# Shaping a nanobody against a Hexamita NADPH oxidoreductase

The target was an NADPH oxidoreductase from Hexamita inflata, or possibly one domain of it. The site combined a stretch of beta strand with neighbouring loops and helices.

Target sequence: MKTIIVLFHPAPDKSHRNALIQSHLQQLHNITYHIISQQPFDPIYEQTLLKQFDRIIFQYPLYNYNIPGIGKLYLDAVLDKKLFRNKWLRIIITTGQPRMFYKTKLIQTVFKSWECVSELCGFVFEDPFVLFGLQKESKIIELKKILKR

Starting nanobody: DVQLVESGGGLVQAGGSLRVSCAASGRTSNLLIMGWFRQAPGKEREFVAAITVDGSRTYYADSVKGRFTISRDSAKNTVYLQMNSLKPEDTAVYYCAASKVSDYLKLDKPSSYNYWGQGTQVTVSS

Predicted starting complex, target first:
Amino acid sequence: MKTIIVLFHPAPDKSHRNALIQSHLQQLHNITYHIISQQPFDPIYEQTLLKQFDRIIFQYPLYNYNIPGIGKLYLDAVLDKKLFRNKWLRIIITTGQPRMFYKTKLIQTVFKSWECVSELCGFVFEDPFVLFGLQKESKIIELKKILKR
Amino acid sequence: DVQLVESGGGLVQAGGSLRVSCAASGRTSNLLIMGWFRQAPGKEREFVAAITVDGSRTYYADSVKGRFTISRDSAKNTVYLQMNSLKPEDTAVYYCAASKVSDYLKLDKPSSYNYWGQGTQVTVSS
């Protein structure tokens, strides 16, 4: 499955956990990484690019239970109603704190919001992946196996 | 996986022009960006130009802007570098590079590119 990972991070050089995920996943032949850290970007070019892939993955650190601001700007400009019919959507989220610091109900609300976005855009929504603080590379290896497809 | 083969290098007089080519083969469907770097003896490999695989966006080092033009033939998976108004300081081995990773802030970094050709020599005589 031809896959693009769009990584949102204002300072990607300082995101050790997202860089670690990238170092593992970019080894896969079916994976393309696209890093968005600041404006400007061309929404039409981005839409045309994303349409070339079967699966789109948005990867980002969780900021205040939400996507970083640059990610929100990108999604508002690029996603459109029913634009991505017959495409798969997956989310990769990293957190700074261990799992015990996060309320499960609030994390599930983030996932539910993405399910709604997925439906509006025509995506088939895949299970989200979260790498919590202190979780090790073994979790990333599990994700890598899922994405080999 | 991806193989890059440069061609078209040679000897040219200062003020002259030369066109180098890079053909990509293998698993090229996920490439996002292709480009050119160069390395003179005793120096680090430096960025020259890059182009998005759909051909819509180009990037140039300041030292070559206005003299060099990067272009792409989408049908052949081939990238060209047209070098005009050549100077002796343009003498280098020119390397083709490609990546399945794009980062608009780091297009000028060799570490941003996954695949490299063997290089082609360009020599500009005075």
């Amino acid at each position: 499955m031809k896959t693009i990972i769009v990584l949102f991070h204002p300072a990607p050089d300082k995101s050790h956990r997202n860089a670690l995920i990238q170092s593992h996943l970019q080894q896969l032949h079916n994976i393309t990484y696209h890093i968005i850290s600041q404006q400007p970007f061309d929404p039409i070019y981005e839409q045309t690019l994303l349409k070339q892939f079967d699966r789109i993955i948005f990867q980002y650190p969780l900021y205040n239970y939400n996507i970083p601001g640059i990610g929100k700007l990108y999604l508002d400009a690029v996603l459109d109603k029913k634009l991505f019919r017959n495409k798969w959507l997956r989310i990769i989220i990293t957190t700074g704190q261990p799992r015990m610091f996060y309320k499960t109900k609030l994390i599930q609300t983030v996932f539910k919001s993405w399910e709604c976005v997925s439906e509006l855009c025509g995506f088939v929504f895949e299970d989200p992946f979260v790498l919590f603080g202190l979780q090790k590379e073994s979790k990333i290896i599990e994700l890598k196996k899922i994405l080999k497809r | 996986d991806v193989q890059l083969v440069e061609s078209g290098g040679g000897l040219v007089q200062a003020g002259g022009s030369l066109r180098v080519s890079c053909a990509a083969s293998g698993r090229t469907s996920n490439l996002l960006i292709m480009g050119w770097f160069r390395q003179a003896p005793g120096k680090e490999r430096e960025f020259v130009a890059a182009i998005t695989v759909d051909g819509s966006r180009t990037y140039y080092a300041d030292s070559v802007k206005g003299r060099f033009t990067i272009s792409r033939d989408s049908a052949k998976n081939t990238v060209y570098l047209q070098m005009n108004s050549l100077k002796p300081e343009d003498t280098a081995v020119y390397y083709c590079a490609a990546s399945k990773v794009s980062d608009y802030l780091k297009l000028d970094k060799p570490s941003s590119y996954n695949y490299w050709g063997q290089g082609t020599q360009v020599t500009v005589s005075s």

All structures and binding effects here are computed estimates that only experiments could confirm. Residues are numbered sequentially along each chain, not by an antibody scheme. Each trial modified the best design so far, called the incumbent, within its three binding loops, CDR1 to CDR3.

## The strand and the neighbouring helix

Trial 1 changed V to K at position 101 in CDR3, where valine rested against target Y33. The binder bearing lysine was predicted to underperform the incumbent. No reliable binding arrangement emerged, but a charged side chain probably suited this aromatic neighbour less than a hydrophobic one did.

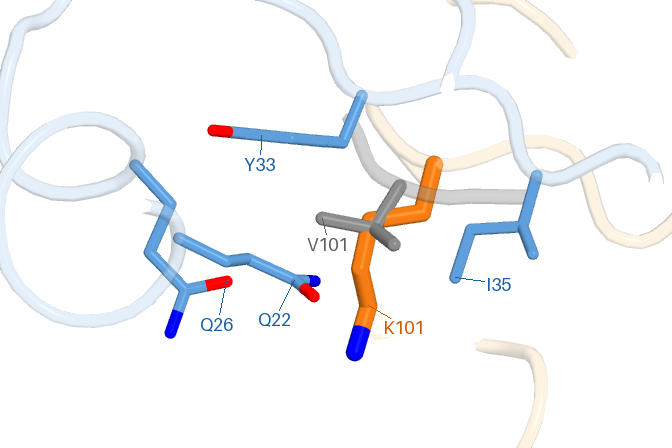
V to K at position 101, with the old side chain gray, the new one orange, and target Q22, Q26, Y33 and I35 blue. Dashes in these pictures mark polar contacts in a single prediction; the text follows the consensus of the predictions, so the two can differ.

Trial 2 changed D to I at position 54 in CDR2, where aspartate lay against target Y45. For this substitution, the computed binding verdict was favorable, and it was carried forward. Binder I54 met target L49 and Q52, while its backbone hydrogen-bonded to Y45. A branched hydrocarbon plausibly covered this helix face better than a carboxylate, which is costly to pull away from water. Elsewhere, binder R27 gained a hydrogen bond to target H29.

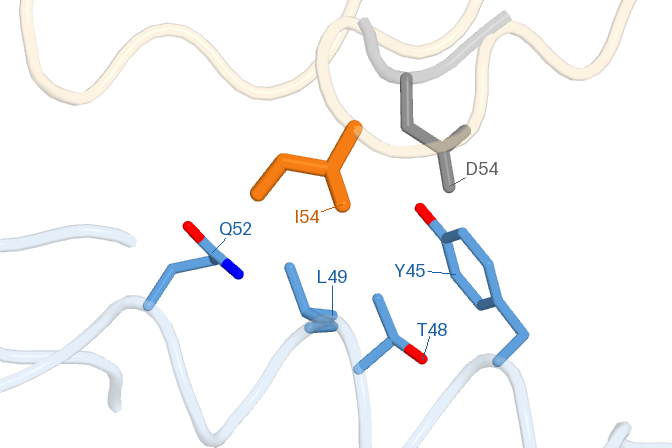
D to I at position 54, beside target Y45, T48, L49 and Q52.

## Contacts across the three loops

Trial 3 combined L to E at position 32, T to V at position 52 and Y to T at position 104. The leucine had touched target T32, the threonine had grazed target Y45, and the tyrosine had lain against target H34 and I36 while hydrogen-bonding to E46. With these substitutions, binding was expected to be far poorer. The model could not place the variant reliably. Losing the aromatic ring or adding a charge could have hurt, though neither was tested alone.

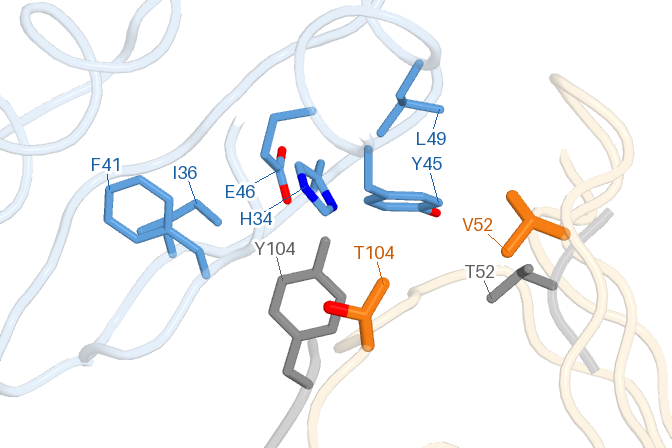
Y to T at position 104 and T to V at position 52, near target H34, I36, Y45 and E46.

Trial 4 changed N to S at position 30, R to N at position 57 and D to Y at position 103. The asparagine had hydrogen-bonded to the target backbone at H29 and N30, the arginine had formed a salt bridge with target D42, and the aspartate had touched target I35. What the trio produced was much weaker predicted binding. No dependable complex formed in the model. Serine may have been too short to keep the asparagine's bonds, but the cause was not isolated.

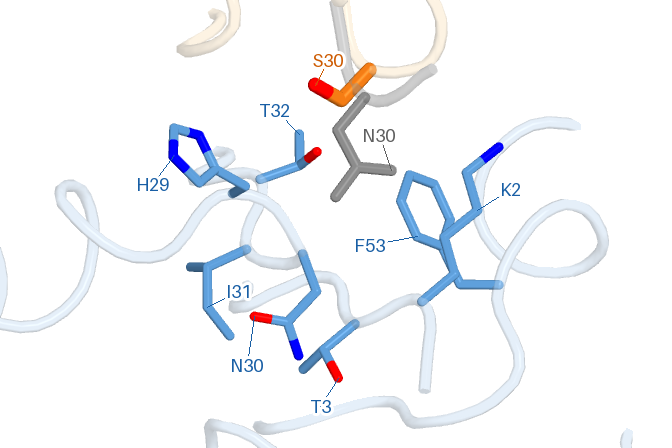
N to S at position 30, among target K2, H29, N30 and T32.

Trial 5 changed only D to E at position 103, next to target I35. In the prediction, this seemed to diminish affinity sharply, and it left the binder's placement uncertain. Since the charge was unchanged, the extra length may have mattered, although the original contact did not explain so large an effect.

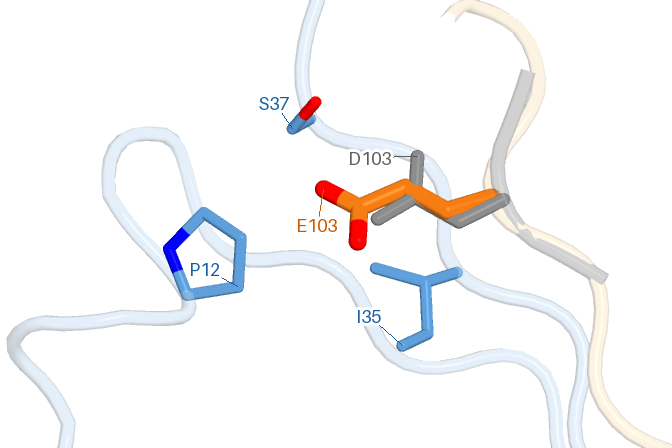
D to E at position 103, with target P12, I35 and S37.

Trial 6 brought together S to Y at position 29, I to N at position 54 and L to I at position 105. The serine's backbone had bonded to target K2, the isoleucine had covered target L49 and Q52, and the leucine had leaned on target Q38. The binder bearing all three was predicted to fall far short of the incumbent. Its contacts could not be established. Putting a polar group back at position 54 was one possible cause.

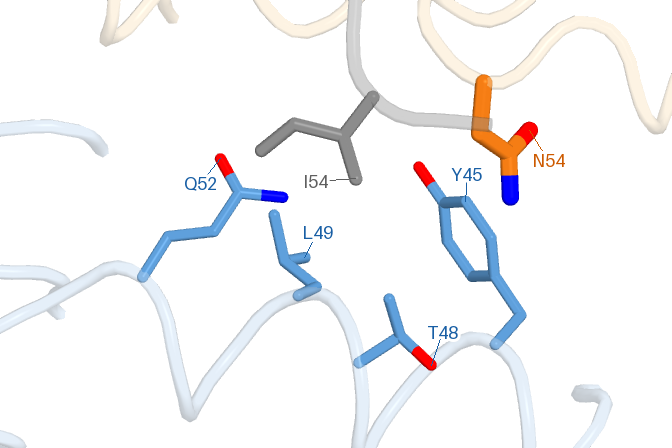
I to N at position 54, facing target Y45, T48, L49 and Q52.

## CDR3 along the target strand

Trial 7 changed S to R at position 102. This serine paired its backbone with those of target Y33 and I35, as neighbouring beta strands do, and also hydrogen-bonded to H34. For arginine, the computed verdict was strongly unfavorable. No clear docking arrangement remained, perhaps because so large a side chain could not fit where the backbones met.

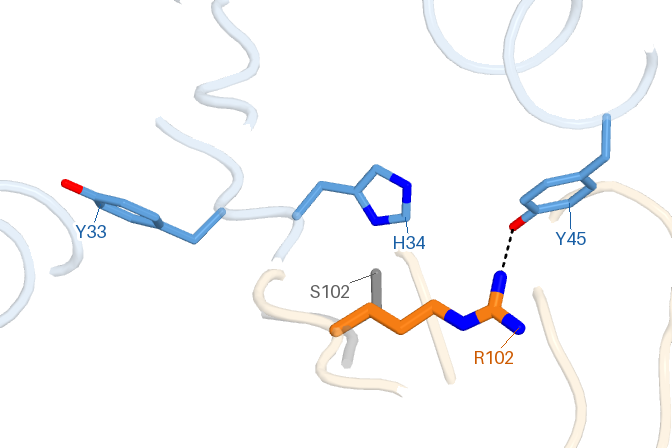
S to R at position 102, near target Y33, H34 and Y45.

Trial 8 changed K to D at position 100, D to E at position 103 and L to I at position 105. The lysine had paired backbones with target Y33, while the other two had touched target I35 and Q38, respectively. With this set, binding was predicted to be much poorer, and the modelled complex was unreliable. Glutamate at 103 had already done badly alone, so the result said little about its companions.

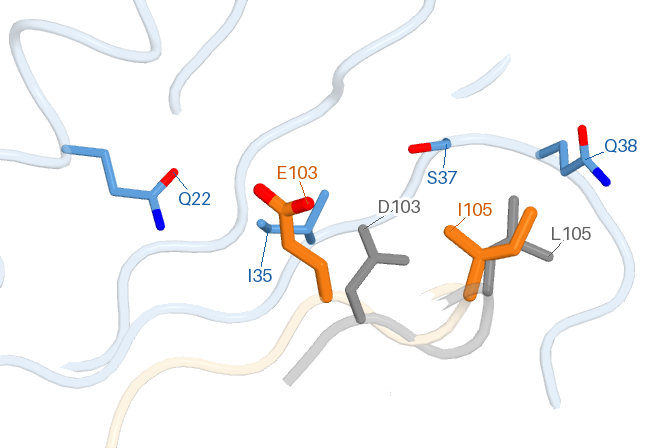
L to I at position 105 and D to E at position 103, laid onto the earlier design's pose beside target Q22, I35, S37 and Q38.

## The strand and its flanks

Trial 9 combined L to I at position 32, R to N at position 57 and L to N at position 105. The old residues had contacted target T32, D42 with Y45, and Q38, respectively. What these substitutions produced was tighter predicted binding, and all three entered the incumbent.

Binder I32 reached target H34 and L49 as well as T32, and binder N105 hydrogen-bonded to target S37 and Q38. Binder N57 gave up the salt bridge and only brushed Y45. Elsewhere, binder D1 gained a bond to target H29, and binder N30 met target I31. Broader hydrophobic contact and a better polar match may both have helped, but no single substitution could be credited.

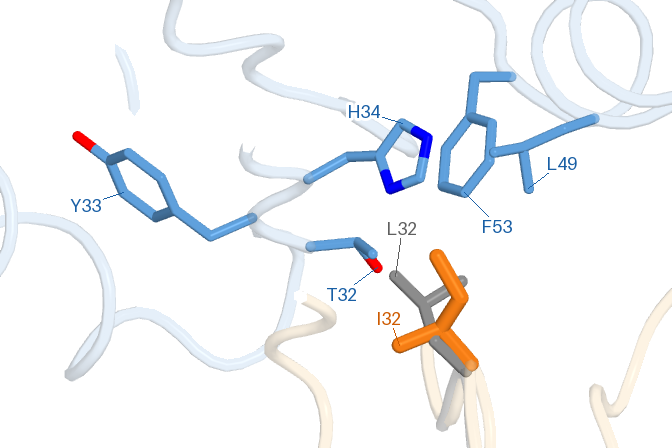
L to I at position 32, among target T32, H34, L49 and F53.

Trial 10 changed S to T at position 102, the residue bonded to target Y33, H34 and I35. Threonine seemed to enhance modelled affinity and was kept. The hydrogen bonds were the same, so the contacts did not explain the gain. Threonine's branching tends to favor an extended backbone, which may have steadied the pairing.

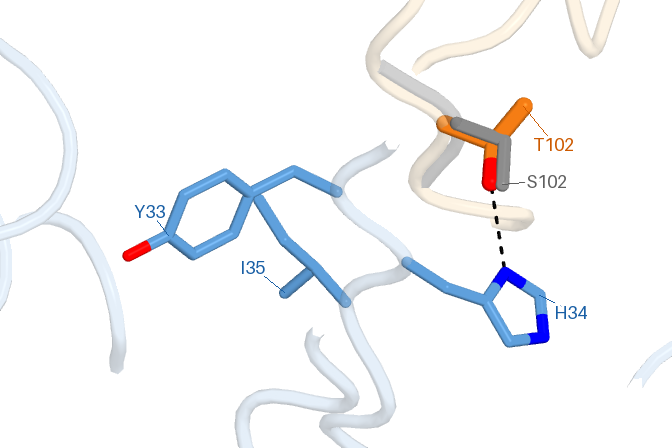
S to T at position 102, alongside target Y33, H34 and I35.

Trial 11 changed R to H at position 27, I to Y at position 32 and Y to L at position 104. On the target, the arginine had touched H29, the isoleucine T32, H34 and L49, and the tyrosine H34, I36 and E46. The binder bearing these changes was predicted to underperform the incumbent by a wide margin. It had no trustworthy placement. Crowding at position 32 and loss of the tyrosine's bond to E46 were both plausible causes.

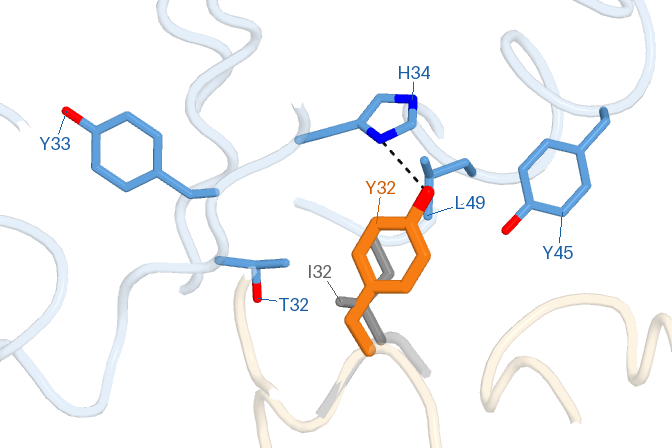
I to Y at position 32, near target T32, H34, Y45 and L49.

Trial 12 changed S to G at position 29, T to V at position 102 and K to Y at position 106. The serine had skimmed target K2, the threonine had bonded to the target strand, and the lysine had formed a salt bridge with target D13. The computed verdict on this group was heavily unfavorable, with no well-defined complex. Valine lacked the hydroxyl for bonding to target H34 and tyrosine lacked the charge for D13, so either loss might have contributed.

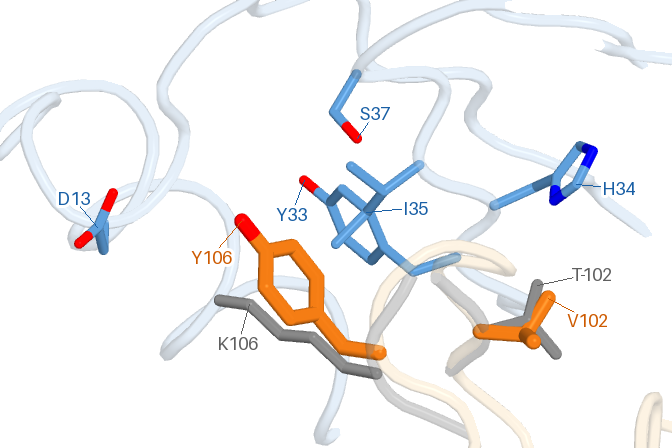
T to V at position 102 and K to Y at position 106, with target D13, Y33, H34 and I35.

## Around the target's tyrosines and L49

Trial 13 changed V to L at position 101, against target Y33. With leucine, binding was expected to be comparable, and the incumbent kept valine. Leucine still touched Y33, suggesting that either hydrophobic residue could serve where lysine had not. Elsewhere, binder N30 gained a bond to the backbone of target T3, while binder Y104 lost its packing against target E46.

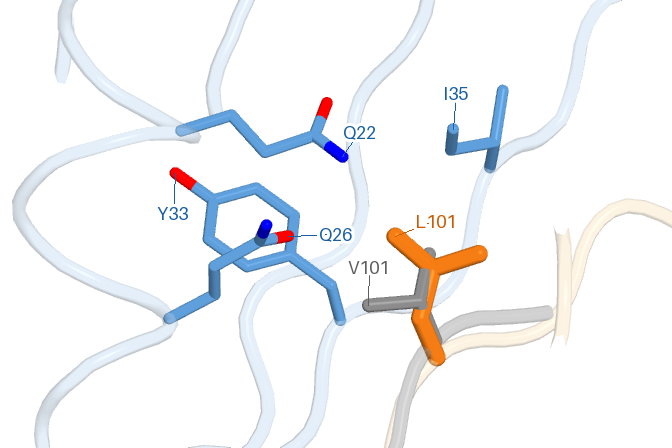
V to L at position 101, beside target Q22, Q26, Y33 and I35.

Trial 14 changed T to Q at position 52, where threonine sat against target Y45. What glutamine produced was tighter modelled binding, and it joined the incumbent. It kept the contact and added a hydrogen bond to Y45, while binder N57 lost touch with that residue. The longer side chain probably brought a polar group within bonding reach.

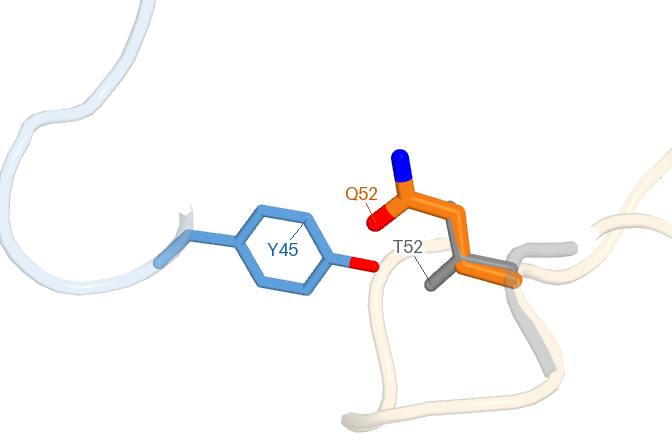
T to Q at position 52, next to target Y45.

Trial 15 changed I to K at position 32, where isoleucine nestled against target T32 and L49. Lysine seemed to diminish predicted affinity greatly and was not kept. No convincing bound arrangement was found. A charge was probably a poor match for this partly hydrophobic patch.

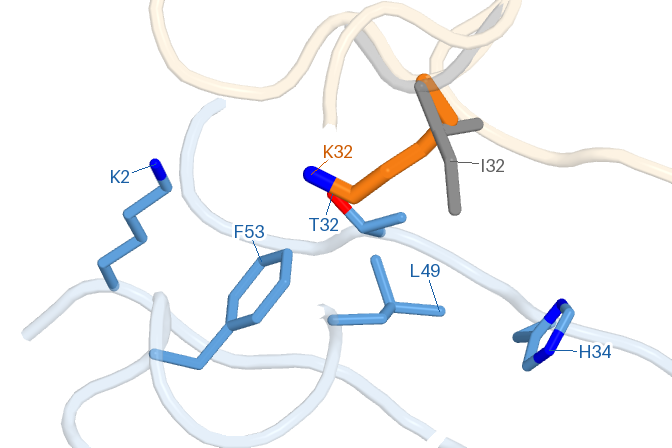
I to K at position 32, laid onto the earlier design's pose near target K2, T32, H34, L49 and F53.

## The whole interface

The best design came from trial 14 and was predicted to bind far better than the start. It carried L to I at position 32, T to Q at 52, D to I at 54, R to N at 57, S to T at 102 and L to N at 105.

Final nanobody: DVQLVESGGGLVQAGGSLRVSCAASGRTSNLIIMGWFRQAPGKEREFVAAIQVIGSNTYYADSVKGRFTISRDSAKNTVYLQMNSLKPEDTAVYYCAASKVTDYNKLDKPSSYNYWGQGTQVTVSS

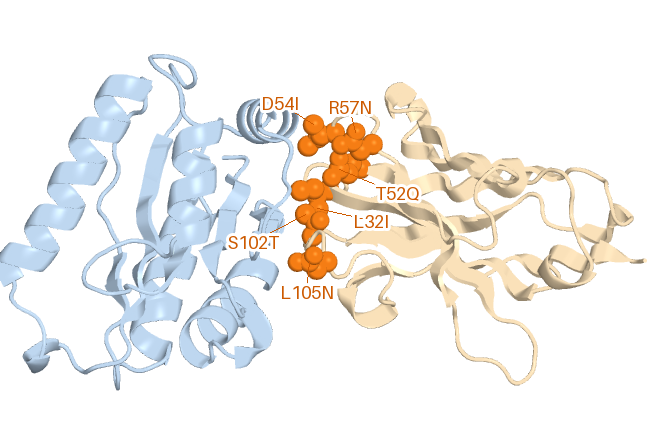
The final complex, with the target pale blue, the binder pale orange and side chains that differ from the start as orange spheres.

The predictions favored a CDR3 that paired with the target strand through the backbones of binder positions 100 and 102. That stretch did best with valine or leucine at 101, threonine at 102 and aspartate at 103. Beside it, they favored isoleucines at binder positions 32 and 54 around target L49, and glutamine at 52 to bond with target Y45.

The best design also used binder N30, Y104 and N105 for hydrogen bonds and K106 for a salt bridge, though these positions, like the choice of isoleucine over leucine at 32, were tested only in combinations. The salt bridge to target D42 appeared dispensable. The clearest things to avoid, by these predictions, were lysine at 32 or 101, bulky arginine at 102, and even the modest lengthening to glutamate at 103.